# Nanobody substitutions against a Cyclobacterium HMA domain-containing protein

Target: MTHLITANQKHQMVEVFKTNVSHPKNAKSLVEIIHRQFPAYRANFDLEDCDNILRVECAGKLPHAPYIIETLQRTGFHAEVLADEKENQEDTRG

Starting nanobody, numbered sequentially along the chain: EVQLVESGGGLVQAGGSLRLSCVASGIDVSDSVMAWYRQPPGNERDWVATIFEELINEADSVKGRFTVSRDNAKNTLYLQMNSLEPEDTATYYCWDFDTDIWGQGTLVTVSS

In silico complex, binder last:
């Protein structure tokens, strides 16, 4: 039986985290740590945001948020997923 | 075959100092994400400090008192502990991020 589903499109999927990472030197090191642990991920921080935003993106699939949270915790930082990553749930029609 | 061997623990009076060492083999300390953790008696293992390249992060409870550093030529990670308090009593562990390998630990006891 040949699979008839559409091939997975290569596109950027992003998880966004609130963090307590406030110093640019620490943000730079954490990006390097994330990239070495997850070579398919690309990370960046927006430290001008009051929530010290971390964005992690991956082509073709959503980055696994628990791994990013654990990575920060194991190096002494905190991250939590922002609510907007959970945007639309399939609603039941009334 | 990554091995981490901690040493330098012992009994010290409150207000005193100790320097812990973690000698690594099978990894290159200069290119590793490494950390110190501690486990107080009867408690969970707590993060103490992380070092990666030139950047350092330390737990609030030890900031200003403990300093993590390394000697790349000796492939060794250090923890300098000053102004020790009885609450610093714990087994201290060295940890390597990439391999998730822990050392055997070295006991630090701080007496009143």
């Amino acid at each position: 039986m040949t699979h008839l589903i559409t091939a997975n499109q290569k596109h950027q999927m992003v998880e966004v985290f609130k963090t307590n990472v406030s110093h640019p030197k620490n943000a730079k090191s954490l990006v390097e740590i994330i990239h070495r642990q997850f070579p398919a991920y690309r990370a960046n921080f927006d430290l001008e945001d009051c929530d010290n935003i971390l964005r992690v993106e991956c082509a073709g699939k959503l980055p696994h948020a628990p791994y990013i949270i654990e990575t920060l915790q194991r190096t002494g930082f905190h991250a939590e997923v922002l609510a907007d990553e959970k945007e639309n749930q399939e609603d039941t029609r009334g | 075959e990554v091995q981490l061997v901690e040493s330098g623990g012992g009994l010290v009076q409150a207000g005193g100092s100790l320097r812990l060492s973690c000698v690594a083999s099978g990894i290159d300390v200069s290119d590793s994400v490494m950390a110190w953790y501690r486990q107080p008696p009867g408690n969970e293992r707590d993060w103490v400090a992380t070092i990666f390249e030139e950047l350092i992060n330390e737990a609030d409870s030890v900031k200003g008192r403990f300093t993590v550093s390394r000697d790349n030529a000796k492939n060794t990670l250090y923890l300098q502990m000053n102004s020790l308090e009885p609450e610093d009593t714990a087994t201290y562990y060295c940890w390597d991020f990439d391999t998730d390998i822990w050392g055997q630990g070295t006991l630090v006891t701080v007496s009143s």

All structures and binding effects described here were computed rather than measured.

## 1. D98->S

Binder D98, in CDR3, formed a salt bridge with target R36. The variant carrying D98->S was predicted to bind about as well as the starting design, which remained the reference. Serine made no lasting contact, so the bridge appeared dispensable, perhaps because water competes for exposed charges.

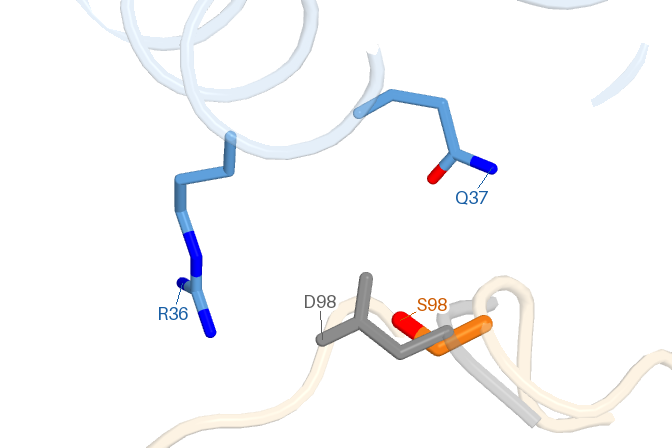
D98->S near target R36 and Q37, with the old side chain gray, the new one orange and target residues blue. Only one of the repeated predictions is pictured each time, with dashes for its possible hydrogen bonds; some don't hold up in repeat predictions, and the text doesn't count them.

## 2. D31->G/D100->P

The backbone of binder D31, in CDR1, hydrogen-bonded to target R36, while binder D100, in CDR3, paired with target R74. When D31->G/D100->P was introduced, predicted binding held roughly steady, and the reference stood. Glycine only grazed R36 and proline had no persistent contact, suggesting that neither original interaction was essential here.

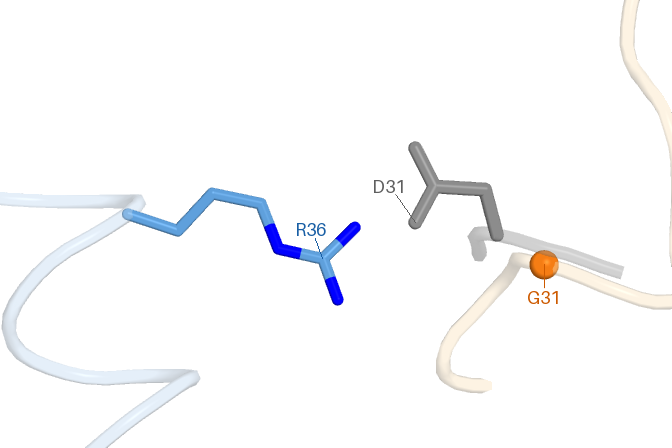
D31->G beside target R36.

## 3. L55->D/F97->H

Binder L55, in CDR2, lay against target N26 and S29, and binder F97, in CDR3, against target I33, Q37, T71 and T75. L55->D/F97->H was predicted to destabilize binding and was dropped. No reliable pose emerged. Both substitutions made nonpolar contact residues polar, and either could have been responsible.

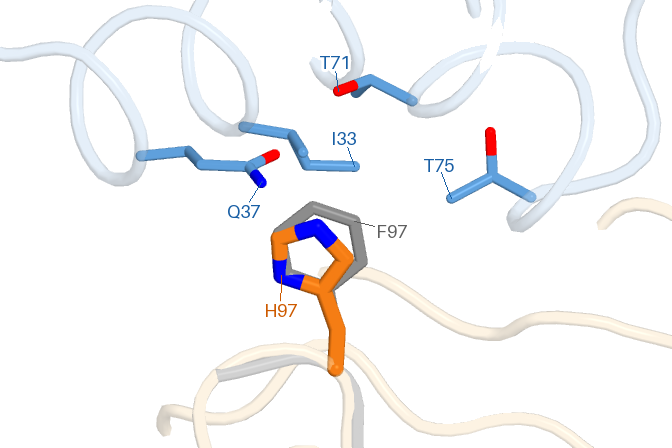
F97->H overlaid on the reference pose, with target I33, Q37, T71 and T75.

## 4. V33->D/F52->Y

Binder V33, in CDR1, touched target I33, and binder F52, in CDR2, covered target S29, E32, I33 and R36. The V33->D/F52->Y variant underperformed the reference in predicted binding and was set aside. Its placement was uncertain. Burying a carboxylate or hydroxyl near the target's isoleucine may have cost hydration without supplying a hydrogen-bond partner.

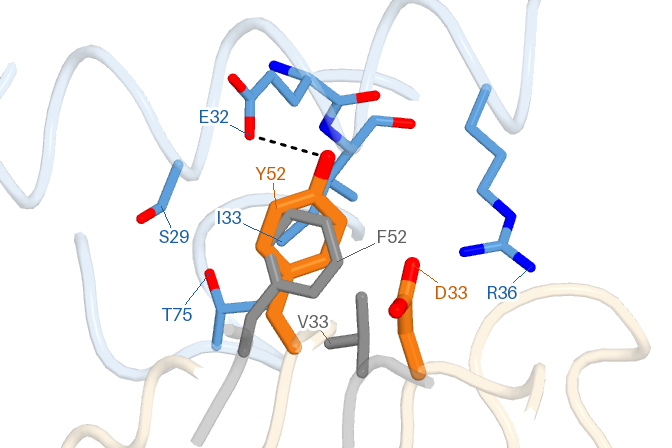
V33->D/F52->Y with target S29, E32, I33, R36 and T75.

## 5. F97->M

Binder F97 still rested its ring on target I33, Q37, T71 and T75. With F97->M, predicted binding improved greatly, and this variant became the reference.

Methionine kept only the contacts with I33 and Q37. Binder T50 moved its hydrogen bond from the backbone of target T75 to that of R74, while binder Y37 lost its bond to the R74 backbone. Fewer contacts alone did not explain the gain, but a slimmer, flexible side chain may have let the whole interface settle more comfortably.

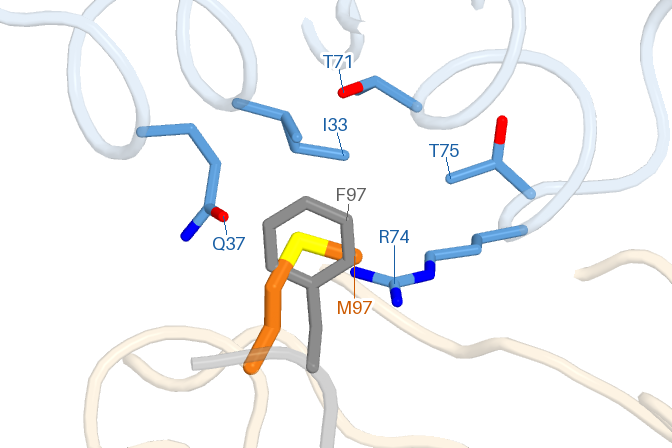
F97->M among target I33, Q37, T71, R74 and T75.

## 6. L55->F/N57->Y

In the new reference, binder L55 touched target S29 and L30, and its CDR2 neighbor N57 hydrogen-bonded to the backbone of target T75 and G76. L55->F/N57->Y was predicted to be strongly destabilizing for binding and was rejected. The complex could not be modelled with confidence. Two rings may have crowded this edge, and tyrosine lacked the amide that had bonded to the target.

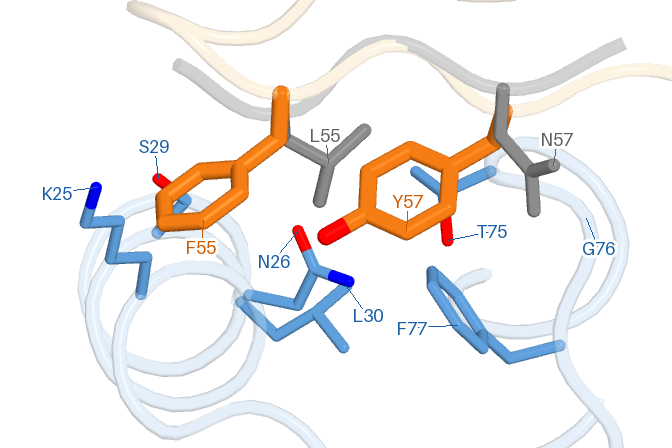
L55->F/N57->Y overlaid on the reference pose, near target S29, L30, T75, G76 and F77.

## 7. F52->N/E53->Y

Binder F52 lay on target E32, I33 and R36, while binder E53 sat close to the like charge of E32. The variant carrying F52->N/E53->Y fell far below the reference in predicted binding and was discarded. It had no dependable pose. Any relief of repulsion may have been outweighed by losing the phenyl ring's broad contact with the target helix.

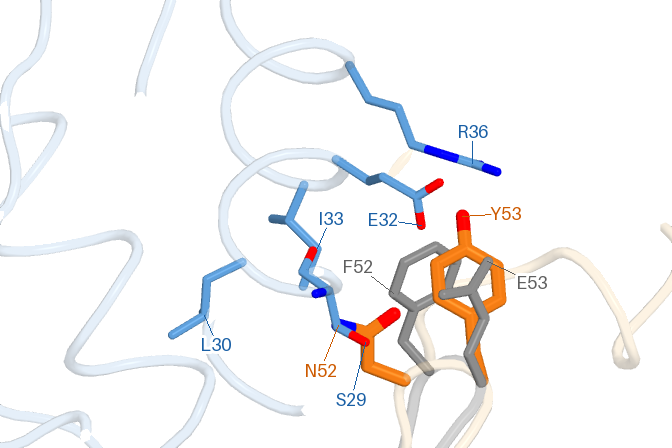
F52->N/E53->Y overlaid on the reference pose, with target S29, E32, I33 and R36.

## 8. D31->Y/N57->S

Binder D31 now held target R36 through both a backbone hydrogen bond and a salt bridge, and binder N57 bonded to the backbone of target T75 and G76. On introducing D31->Y/N57->S, predicted binding declined sharply, leaving the reference unchanged. Tyrosine kept the backbone bond but lost the bridge, and the shorter serine reached only T75. Either loss could have mattered.

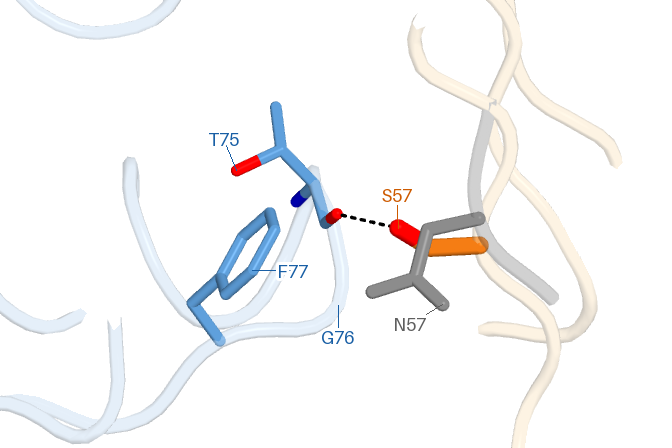
N57->S beside target T75, G76 and F77.

## 9. V33->L/E54->K

Binder V33 contacted target I33, whereas binder E54, in CDR2, only brushed target K25 and S29. V33->L/E54->K was predicted to destabilize binding severely and was not kept. No convincing pose was found. Leucine, branching farther from the backbone than valine, may have fitted poorly, or the new lysine may have been repelled by K25.

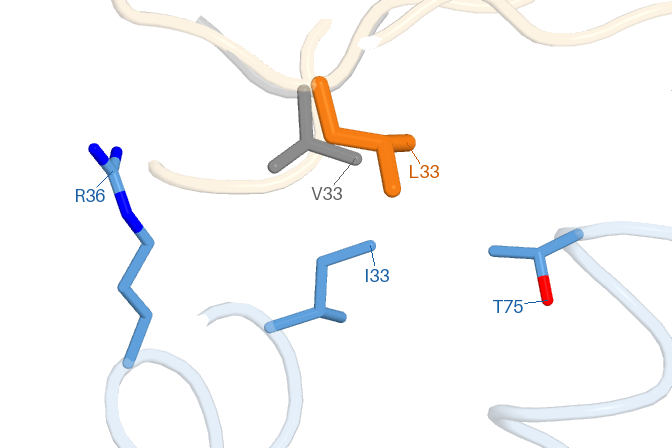
V33->L overlaid on the reference pose, with target I33, R36 and T75.

## 10. L55->T

Binder L55 rested against target S29 and L30. The L55->T variant greatly underperformed the reference in predicted binding and was abandoned. Its pose was unresolved. As a lone substitution, it showed that position 55 mattered, probably because the shorter, more polar threonine could not reproduce leucine's nonpolar contact with L30.

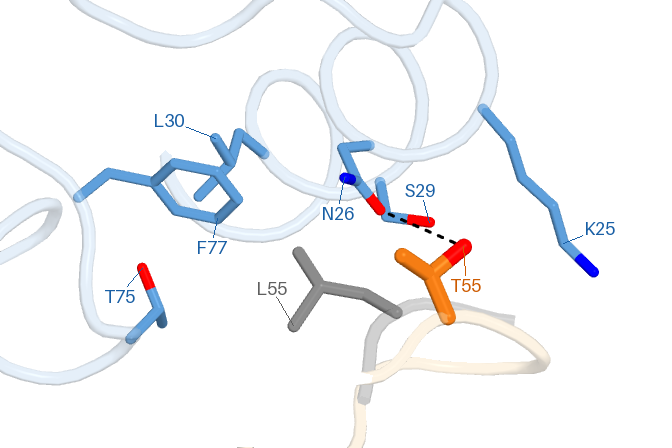
L55->T near target N26, S29, L30 and F77.

## 11. F52->W/N57->D

Binder F52 covered target E32, I33 and R36, and binder N57 engaged the backbone of target T75 and G76. When F52->W/N57->D was introduced, predicted binding dropped steeply, so the reference stood. The variant could not be placed reliably. Tryptophan may have been too large, while aspartate, despite resembling asparagine in shape, cannot donate hydrogen bonds to backbone carbonyls.

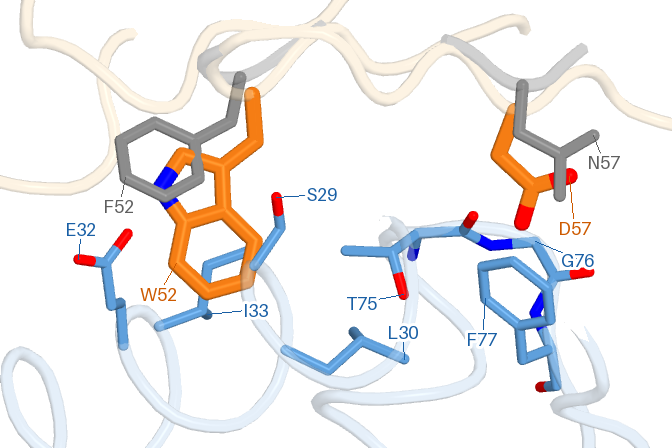
F52->W/N57->D overlaid on the reference pose, with target E32, I33, T75 and G76.

## 12. M97->Y

Binder M97 touched target I33 and Q37. M97->Y was predicted to be highly destabilizing for binding, and methionine was retained. Tyrosine gave no trustworthy pose. Together with the earlier gain on replacing phenylalanine, this suggested that the site suited a flexible chain better than a rigid ring.

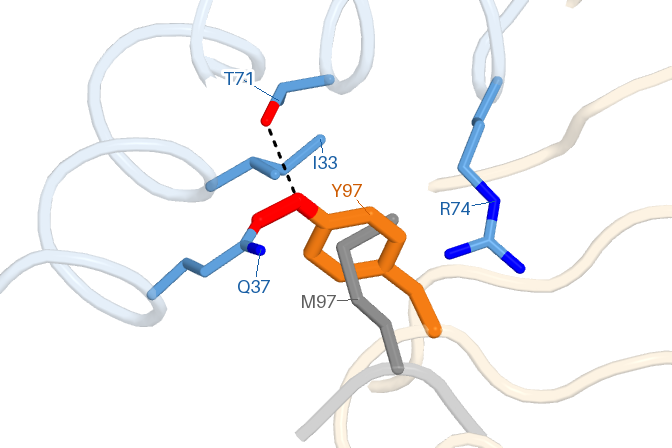
M97->Y among target I33, Q37, T71 and R74.

## 13. F52->Y/N57->E

Binder F52 contacted the target helix at E32, I33 and R36, and binder N57 bonded to the backbone at target T75 and G76. The variant with F52->Y/N57->E trailed the reference by far in predicted binding and was dropped. Its binding mode was uncertain. The added hydroxyl may have lacked room, or the longer, charged glutamate may have been unable to replace the amide's bonds.

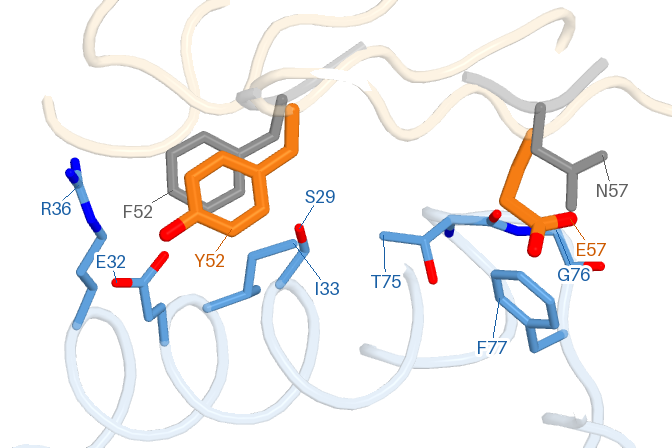
F52->Y/N57->E overlaid on the reference pose, with target E32, I33, R36, T75 and G76.

## 14. E54->R/L55->F

Binder E54 skimmed target K25 and S29, beside binder L55 on target S29 and L30. With E54->R/L55->F, predicted binding declined markedly, and the reference was kept. No credible pose resulted. Positive charge near K25 and excess bulk at position 55 were both plausible causes, but neither was tested alone.

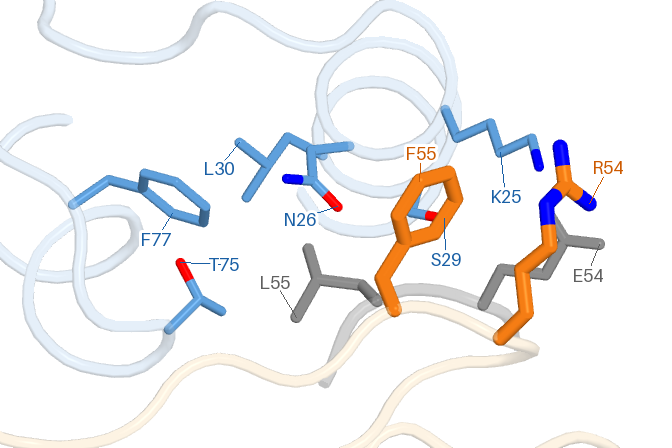
E54->R/L55->F overlaid on the reference pose, near target K25, S29 and L30.

## 15. F52->M/D98->T

Binder F52 lay across target E32, I33 and R36, and binder D98 formed a salt bridge with R36. F52->M/D98->T was predicted to weaken binding greatly and was rejected. The pose was again unreliable. The earlier tolerance of D98->S pointed toward loss of the flat ring as the cause, although that comparison involved a different reference and a different replacement.

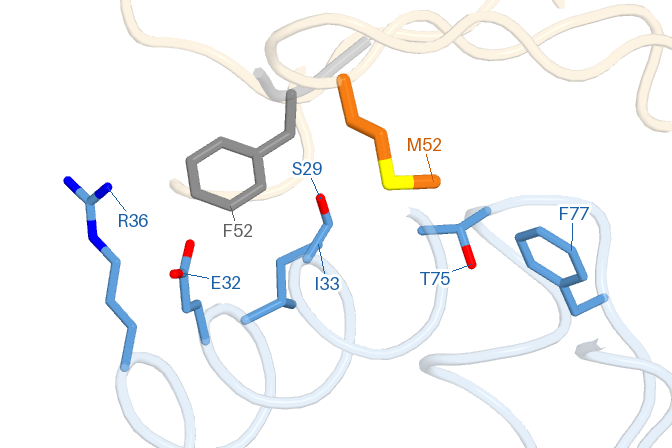
F52->M against target S29, E32, I33 and R36.

## 16. V33->I/M34->L

Binder V33 touched target I33, while its CDR1 neighbor M34 had no consistent target contact. The V33->I/M34->L variant outperformed the reference in predicted binding and replaced it.

The new isoleucine reached both I33 and R36 of the target. L34 remained out of contact, and binder M97 no longer touched target I33. Isoleucine may have filled extra space while preserving valine's branching near the backbone, but an indirect contribution from L34 could not be excluded.

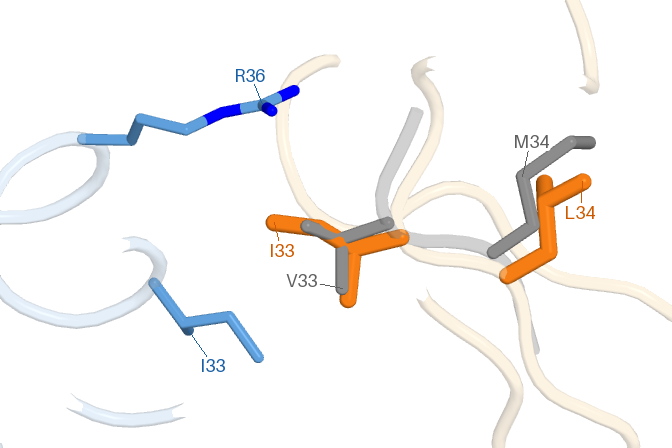
V33->I/M34->L with target I33 and R36.

## The final design and the target's preferences

The best design overall carried V33->I/M34->L/F97->M. It had a confidently modelled interface and was predicted to bind far better than the starting nanobody.

Final sequence: EVQLVESGGGLVQAGGSLRLSCVASGIDVSDSILAWYRQPPGNERDWVATIFEELINEADSVKGRFTVSRDNAKNTLYLQMNSLEPEDTATYYCWDMDTDIWGQGTLVTVSS

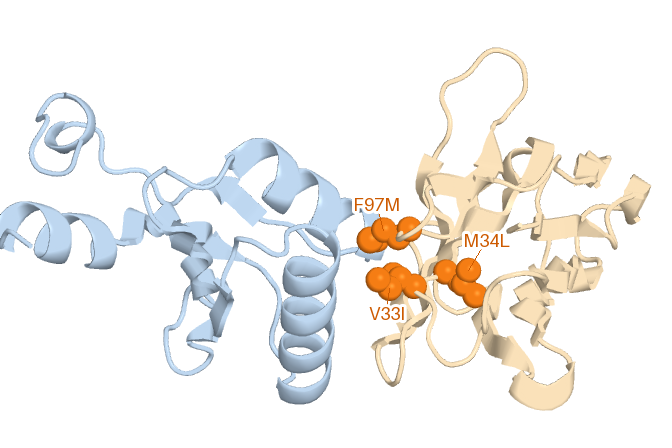
The final complex, with the target pale blue, the binder pale orange and side chains that differ from the start as orange spheres.

Along the target helix from S29 to Q37, the predictions favored closely fitting nonpolar binder side chains: isoleucine at 33 against target I33 and R36, phenylalanine at 52 across the helix, leucine at 55 against target S29, L30 and F77, and flexible methionine at 97 against target Q37. The evidence was clearest at 55 and 97, where single substitutions were tested.

At target R74 to G76, the predictions favored keeping asparagine at binder position 57 to bond with the backbone, although it was only changed alongside other residues. Binder W47, T50 and W95 also contacted this stretch but were never varied. Binder D31 and D98 formed salt bridges with target R36 in the final model, though each had been replaceable in the starting design.

The predictions argued against aromatic rings at 97 and threonine at 55. More tentatively, paired substitutions argued against any replacement tried for F52 or N57, aspartate or phenylalanine at 55, aspartate or leucine at 33, and positive charge at 54.